# Designing a minibinder for a bacterial DUF2442 domain-containing protein

The target is a DUF2442 domain-containing protein from bacteria.

Target sequence: MLHVTFASHLGGHRLHLCFNDGTAGDIDLATNLDGPIFEPLRNVEYFANFDLSGPTLEWPNGADFAPEYLRDLVLDSASVTHADG

Starting minibinder sequence: MITIKEIKEKLEKALEEFEKKFEGKSLSEIDSEDYMDYKGLRVVYKYFDEYGKDDDEVSEEFLKSLAYKHYGFYRALKYLQ

Computed backbone of the complex, before any changes:
């Protein structure tokens, strides 16, 4: 199963992420925080207080992102999301 | 289609079952997969309780789209079957 193995806050809503499949990259989540669960994360101090005790990013209010969603964002920044297989 | 009231009822049932299962246990004694499901259920319940109206209906496609983005919804989806 896909997991986030490392996460580092780069400032603002930007993170460096690594996954157990070898994928790694930087993302900016500023435009991905829509919805009631993510409202507190708009505050950068709150956003920076994430935890990685499980397979993905989690915040104190229980907000989270799916590992596959995060990897898609990383890949989107580096290549087309369609398979280039 | 399912109503938000029905979703909340299914989530409450699942939450009660986990709370019973966790009774008297420390965090180190709780199965990590069970705890992740439990956290997801709590988040999803809060979402619908704060932003939904009980008589509104939601589609399976809507629930799957939330599960694609949010791990808590992904974990909770099987309890809404």
């Amino acid at each position: 199963m896909l997991h986030v193995t490392f996460a580092s806050h780069l400032g603002g809503h930007r993170l460096h992420l690594c996954f157990n499949d070898g994928t790694a990259g930087d993302i900016d989540l500023a435009t991905n925080l829509d919805g009631p669960i993510f409202e507190p994360l708009r505050n950068v101090e709150y956003f920076a207080n994430f935890d990685l005790s499980g397979p993905t990013l989690e915040w104190p209010n229980g907000a989270d992102f799916a590992p596959e969603y995060l990897r898609d964002l990383v890949l989107d920044s580096a290549s087309v999301t369609h398979a280039d297989g | 289609m399912i109503t938000i009231k029905e979703i909340k009822e299914k989530l409450e049932k699942a939450l009660e079952e986990f709370e019973k299962k966790f009774e008297g246990k420390s965090l180190s004694e709780i199965d990590s997969e069970d705890y992740m499901d439990y956290k997801g259920l709590r988040v999803v319940y809060k979402y619908f309780d704060e932003y939904g109206k009980d008589d509104d209906e939601v589609s399976e496609e809507f629930l799957k789209s939330l599960a694609y983005k949010h791990y808590g919804f992904y974990r909770a989806l099987k309890y809404l079957q």

All structures and binding outcomes here are computed predictions, and experiments might show otherwise.

## 1. H70R/Y74M

Problem: In which direction does H70R/Y74M push the starting design's predicted binding?

Solution: Upward, so this design becomes the running best. In a binder loop, His70 rests against target Phe38, while the longer Arg70 reaches Ile37 as well. In binder helix 4, Tyr74 has no lasting contact, and Met74 only grazes target Ala66. Binder Val43 loses its packing on target Gly62. The wider hydrophobic contact at position 70 may explain the gain, but the two mutations arrive together and neither can claim it alone.

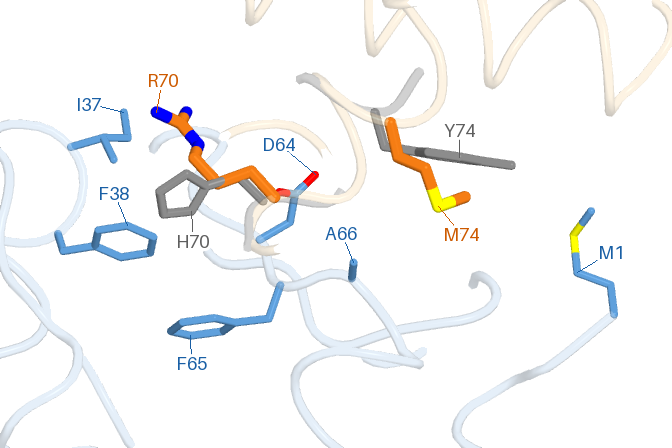
H70R/Y74M near target Ile37, Phe38 and Ala66, with old side chains gray, new ones orange and target residues blue. Dashes in these pictures mark polar contacts in a single prediction; some don't hold up in repeat predictions, and the text doesn't count them.

## 2. K69E/G72M

Problem: How would you summarise the binding consequence of K69E/G72M?

Solution: Greatly reduced predicted binding, so both mutations are dropped. Binder Lys69, in helix 3, forms a salt bridge with target Asp34, hydrogen-bonds to the Asn32 backbone and lies against Phe38, Phe65 and Tyr69. Glu69 keeps only the Tyr69 packing and a backbone bond to target Ala66. In binder helix 4, Met72 retains glycine's backbone bond to target Asp64 and adds packing there. A negative charge near Asp34 is a plausible culprit, though methionine's bulk could contribute.

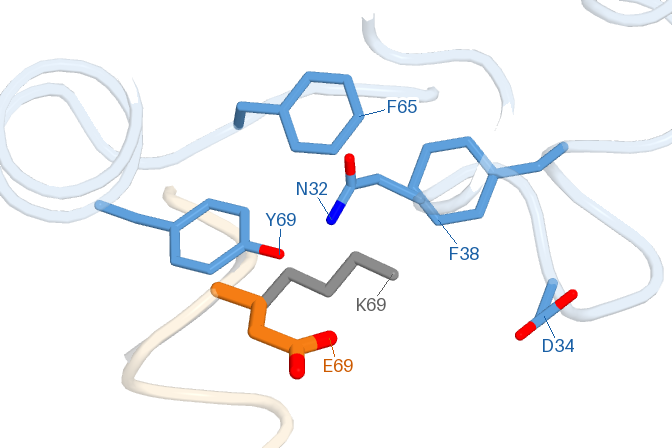
K69E beside target Asn32, Asp34, Phe38, Phe65 and Tyr69.

## 3. Y71S

Problem: Is binding to the target diminished in the Y71S variant?

Solution: Yes, it is predicted to be greatly diminished, and the running best stands. Binder Tyr71, in helix 4, lies against target Pro55, Thr56 and Pro67 while its backbone hydrogen-bonds to Asp64. With serine, the binder cannot be placed reliably on the target. Prolines make good partners for aromatic rings, and serine probably offers them too little surface.

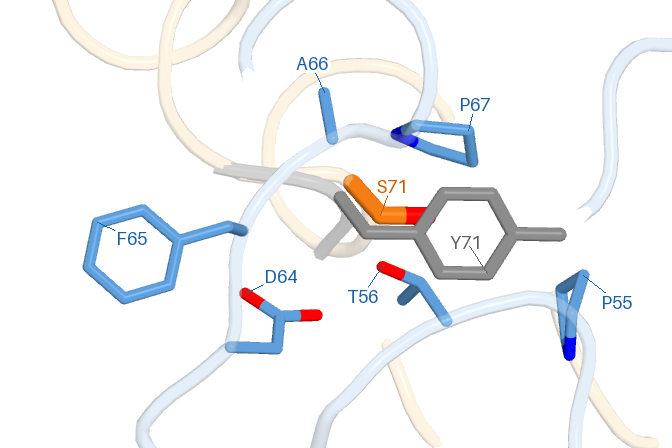
Y71S with target Pro55, Thr56, Asp64 and Pro67.

## 4. G72S

Problem: In which direction does G72S push predicted binding?

Solution: Sharply upward, and Ser72 joins the running best. Binder Gly72 holds target Asp64 through its backbone alone. Serine keeps that hydrogen bond and adds one from its hydroxyl. Binder Arg70 also gains packing on Asp64 and hydrogen bonds to the target backbone at Gly62 and Asp64. A small donor seems to suit this carboxylate, and may help settle the neighbouring binder loop.

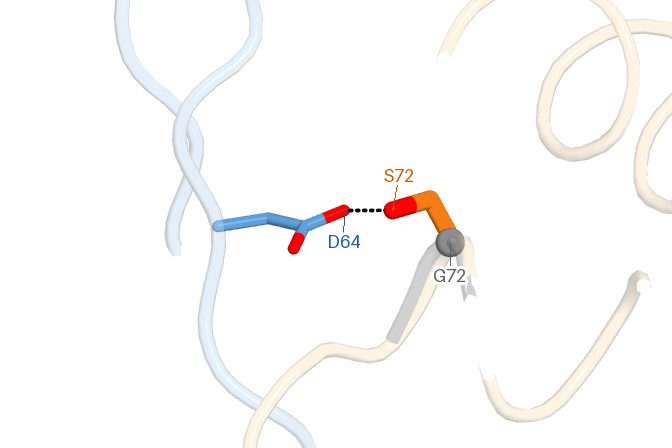
G72S next to target Asp64.

## 5. Y68F/Y71M

Problem: What, in brief, does Y68F/Y71M mean for binding?

Solution: Much weaker predicted binding, and neither mutation is kept. In binder helix 3, Phe68 still meets target Tyr69 but lacks the hydroxyl that bonds to Asp72. Binder Met71 touches target Pro55, Thr56 and Pro67, as tyrosine does, yet loses the backbone bond to Asp64. Binder Arg70 also lets go of the Asp64 backbone. Lost hydrogen bonds and the missing ring may both matter, but their effects cannot be separated here.

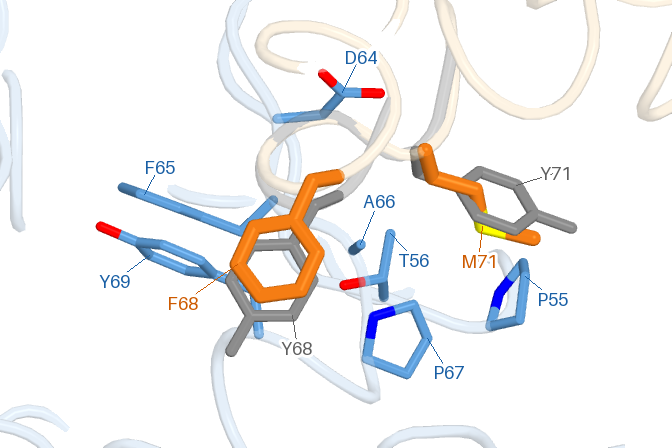
Y68F/Y71M among target Pro55, Thr56, Asp64, Pro67 and Tyr69.

## 6. R70K

Problem: Does R70K diminish binding to the target?

Solution: Yes, modelled binding is diminished, so Arg70 stays. This loop arginine packs against target Ile37, Phe38 and Asp64, forms a salt bridge with Asp64, and bonds to the Gly62 and Asp64 backbones. Lysine retains only the Phe38 contact. Binder Lys69 gains a salt bridge to target Asp34, and binder Tyr71 gains packing on Asp64, without making up the loss. Charge alone appears insufficient: arginine's flat guanidinium group can donate hydrogen bonds across a wider span.

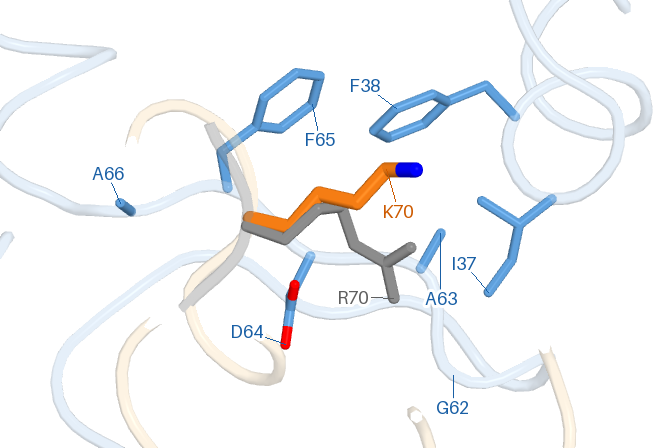
R70K with target Ile37, Phe38, Gly62 and Asp64.

## 7. E33F

Problem: Which way does E33F move predicted binding?

Solution: Downward, and the running best keeps Glu33. Neither glutamate nor phenylalanine at this binder helix 2 position touches the target consistently. Elsewhere, binder Met36 loses its contact with target Pro55, and binder Arg70 loses its bonds to the Gly62 and Asp64 backbones. The effect may be an indirect shift in how the binder sits, though the contacts do not show its cause.

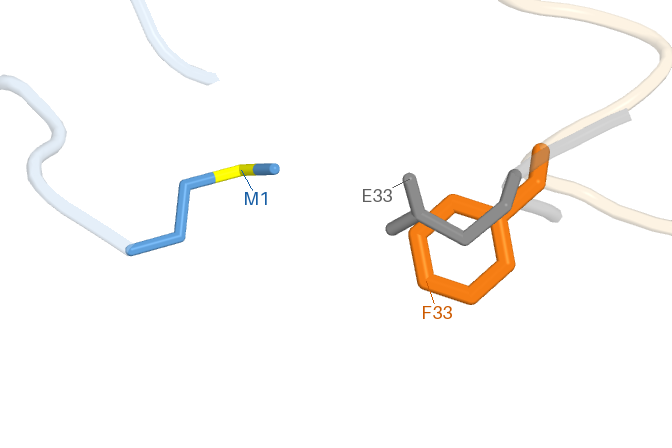
E33F shown with target Met1.

## 8. Y68W

Problem: How would you sum up the effect of Y68W on binding?

Solution: Reduced predicted binding, so Tyr68 is retained. Binder Tyr68 leans on target Tyr69 and hydrogen-bonds to Asp72. Tryptophan spreads across target Glu68, Tyr69 and Asp72 but makes no such bond. Phenylalanine loses the same bond in design 5, which suggests that a well-placed hydroxyl is worth more here than extra ring surface.

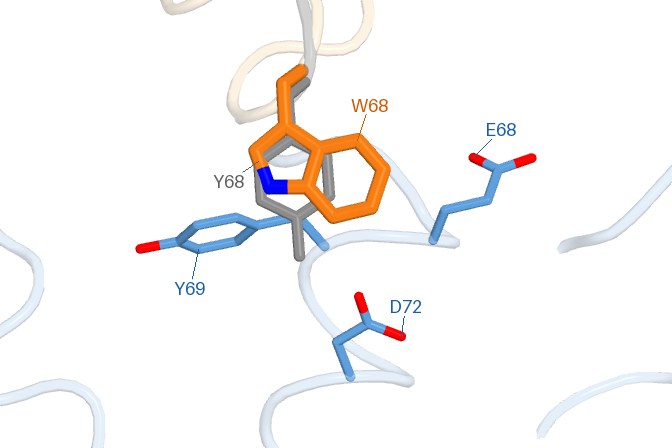
Y68W beside target Glu68, Tyr69 and Asp72.

## 9. Y51F/K69R

Problem: Is binding diminished in the Y51F/K69R variant?

Solution: Yes, the predicted loss is large, and the pair is discarded. In binder helix 2, Tyr51 covers target Pro36 and Ile37, whereas Phe51 covers only Pro36. Binder Arg69 gives up lysine's packing on target Phe65 but gains a salt bridge with Asp34 and a bond to its backbone. The lost hydrophobic packing may outweigh these polar gains, although this design cannot assign blame to either mutation.

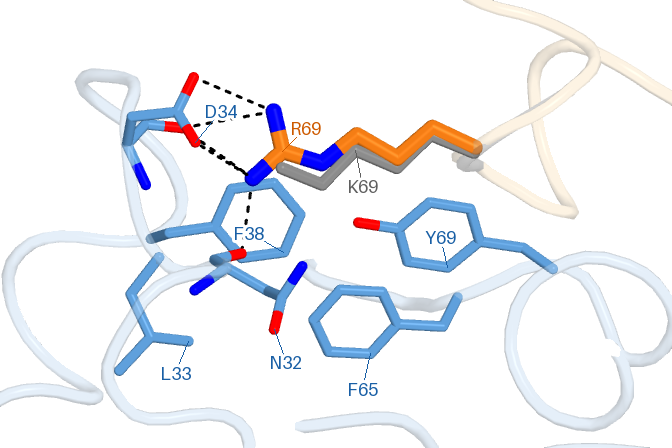
K69R with target Asn32, Asp34, Phe38, Phe65 and Tyr69.

## 10. K69Y/R70K

Problem: In which direction does K69Y/R70K push computed binding?

Solution: Steeply downward, leaving the running best unchanged. Binder Lys69 and Arg70 together cover target Ile37, Phe38, Phe65 and Tyr69, with the arginine also gripping Asp64. The variant yields no trustworthy bound arrangement, so its contacts cannot be read. R70K is already unfavourable alone in design 6, and the larger drop here suggests that tyrosine at binder position 69 adds a penalty.

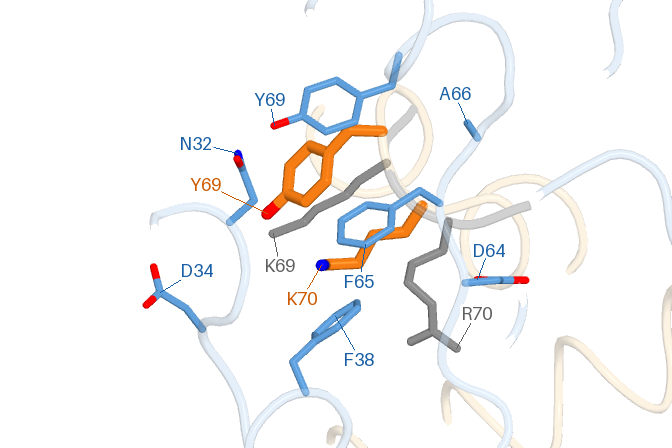
K69Y/R70K near target Phe38, Asp64, Phe65 and Tyr69.

## 11. Y71T

Problem: What is the binding consequence of Y71T?

Solution: Greatly reduced predicted binding, and Tyr71 remains. As with serine, the modelled complex is too uncertain to interpret. Threonine is short and polar, and its extra methyl group probably cannot stand in for a ring lying across target Pro55, Thr56 and Pro67.

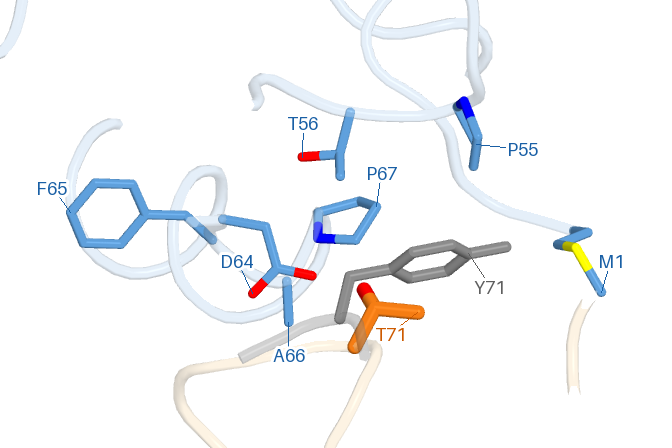
Y71T alongside target Pro55, Thr56, Asp64 and Pro67.

## 12. V43N

Problem: Is binding to the target diminished by V43N?

Solution: No; it is predicted to be enhanced, and Asn43 enters the running best. Binder Val43, in helix 2, merely brushes target Gly62, whereas asparagine hydrogen-bonds to that residue's backbone. Glycine has no side chain to pack against, so a compact amide that pairs with its main chain is likely the better match.

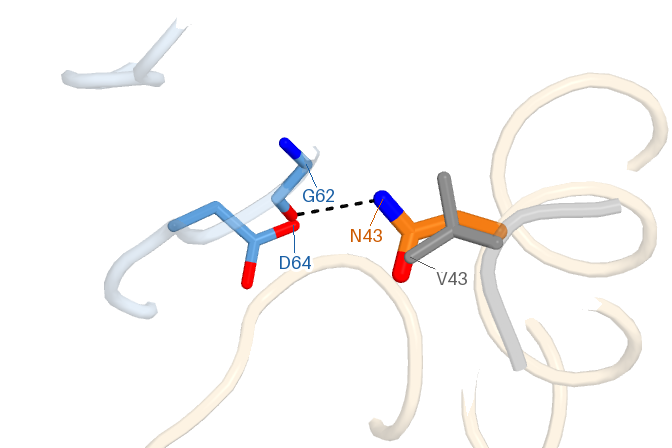
V43N near target Gly62 and Asp64.

## 13. Y71V

Problem: Which way does Y71V push predicted binding?

Solution: Downward, so the mutation is set aside. Binder Val71 preserves tyrosine's packing on target Thr56 and Asp64 and its backbone bond to Asp64, but reaches neither Pro55 nor Pro67. Binder Arg70 also loses its packing on Asp64 and its bond to that residue's backbone. Valine is hydrophobic, yet apparently too short to span the prolines.

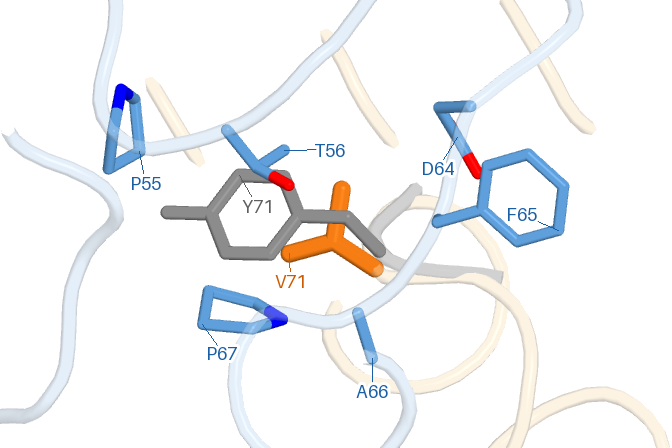
Y71V with target Pro55, Thr56, Asp64 and Pro67.

## 14. N43Y

Problem: How would you summarise binding in the N43Y variant?

Solution: Much weaker in the prediction, and Asn43 is kept. Binder Tyr43 lies against target Gly62 but forfeits asparagine's hydrogen bond to its backbone. Taken with the valine result, this suggests that the site rewards a compact polar group and accommodates a large ring poorly.

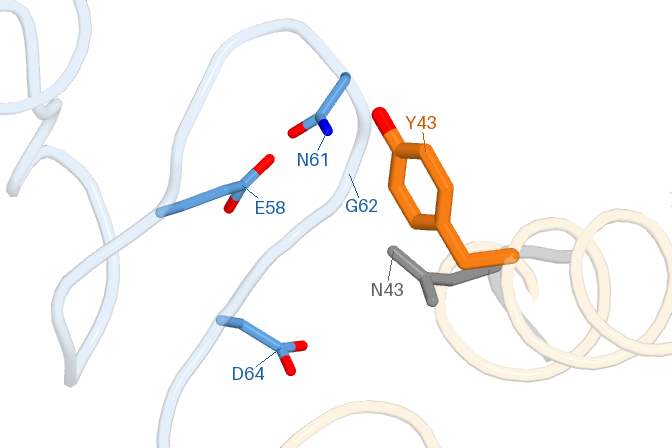
N43Y beside target Glu58, Asn61, Gly62 and Asp64.

## 15. R70Y

Problem: Is binding diminished in the R70Y variant?

Solution: Yes, computed binding falls, and the running best holds. Binder Tyr70 still covers target Ile37 and Phe38 but loses all of arginine's links to Gly62 and Asp64. Binder Asn43 loses its Gly62 bond too. New contacts, from binder Tyr47 to target Pro36 and from binder Lys69 to target Asp34, do not compensate. Lysine offers charge and tyrosine offers packing, but arginine seems preferred for combining both with hydrogen bonds to the target backbone.

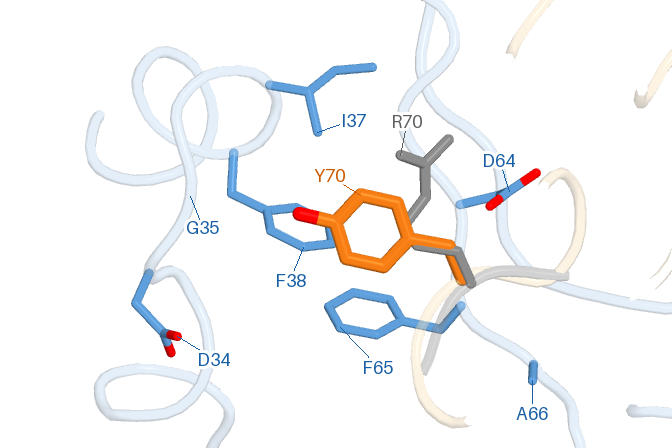
R70Y among target Asp34, Ile37, Phe38 and Asp64.

## 16. L41A/Y51F

Problem: In which direction does L41A/Y51F push predicted binding?

Solution: Nowhere much; it stays about level, and the pair is not adopted. In binder helix 2, neither Leu41 nor Ala41 keeps contact with the target. Binder Phe51 covers target Pro36 and Ile37 just as tyrosine does, and binder Asn43 adds packing on target Gly62. The hydroxyl at position 51 looks dispensable. That casts suspicion on K69R in design 9, although the surrounding sequences differ.

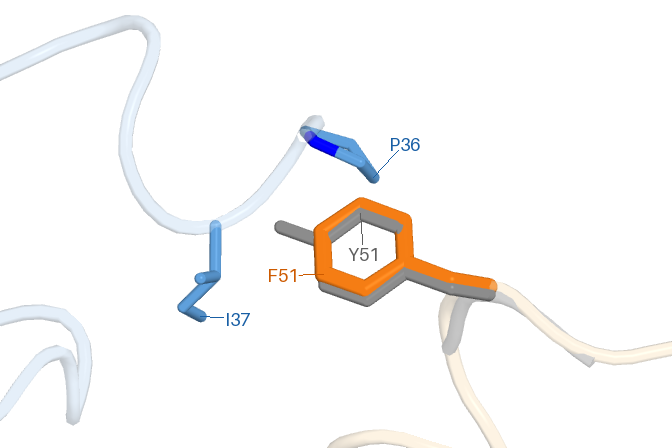
Y51F next to target Pro36 and Ile37.

## 17. Y71H

Problem: What, in short, does Y71H do to binding?

Solution: Predicted binding is essentially unaltered, and the running best keeps tyrosine. Binder His71 loses the packing on target Asp64 but maintains the backbone bond to it, and still lies against Pro55, Thr56 and Pro67. A smaller aromatic ring appears sufficient, suggesting that a flat face matters more here than tyrosine's hydroxyl.

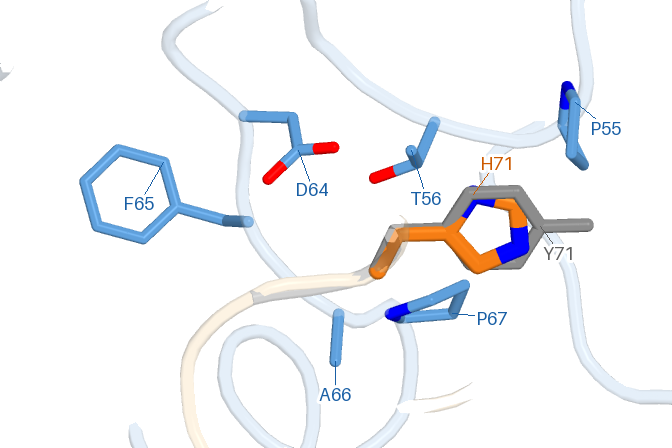
Y71H beside target Pro55, Thr56, Asp64 and Pro67.

## 18. K69V/Y71W

Problem: Is binding to the target diminished in the K69V/Y71W variant?

Solution: No, it is predicted to be about the same, and the running best is unchanged. Binder Trp71 reproduces tyrosine's contacts. Binder Val69 loses lysine's bond to target Asn32 and its packing on Phe38, but still touches Phe65 and Tyr69 and keeps the backbone bond to Ala66. Positive charge at binder position 69 may therefore be optional, though a gain from one mutation could mask a loss from the other.

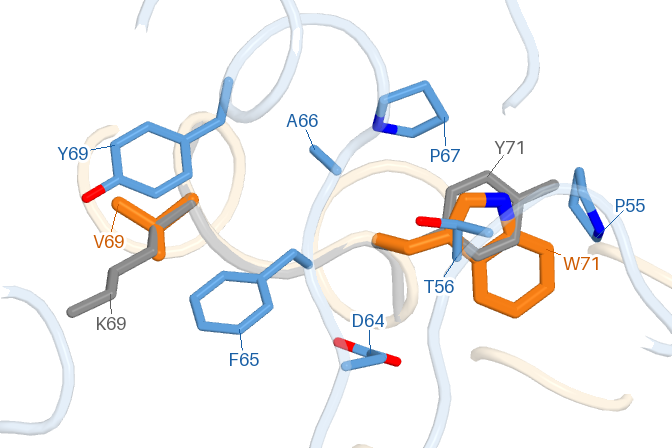
K69V/Y71W with target Pro55, Thr56, Phe65, Pro67 and Tyr69.

## What the target wants from a binder

The overall best is design 12, which carries V43N/H70R/G72S/Y74M. It is predicted to bind far better than the starting design, and its interface is modelled with confidence.

Final sequence: MITIKEIKEKLEKALEEFEKKFEGKSLSEIDSEDYMDYKGLRNVYKYFDEYGKDDDEVSEEFLKSLAYKRYSFMRALKYLQ

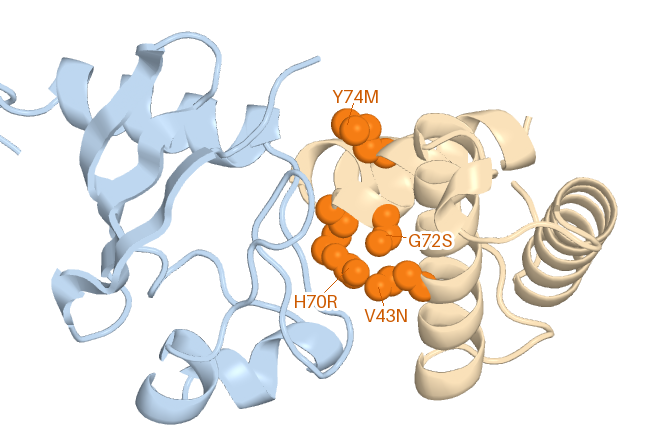
The whole final complex, with the target pale blue, the binder pale orange and the side chains that differ from the start as orange spheres.

The predictions favour an interface centred on binder positions 68 to 72. Around target Gly62 and Asp64, they prefer well-placed hydrogen-bonding groups: the binder's Arg70 and Ser72, joined by Asn43 from helix 2. Against target Pro55 and Pro67, they prefer an aromatic ring at binder position 71, whether tyrosine, histidine or, at least alongside K69V, tryptophan. Binder position 68 does best with tyrosine, whose hydroxyl reaches target Asp72.

Binder position 69 seems to need a side chain that packs against target Phe65, as lysine and valine do, and position 51 appears content with tyrosine or phenylalanine over target Pro36 and Ile37. Binder Met36, Lys39 and Tyr47 meet target Pro55, Glu58 and Ile37 respectively, but their importance is untested.

On the binder, the predictions argue against small side chains at 71, lysine or tyrosine at 70, tryptophan at 68, tyrosine at 43 and phenylalanine at 33. Glutamate, arginine and tyrosine at 69 also look best avoided, although each is seen only with a second mutation.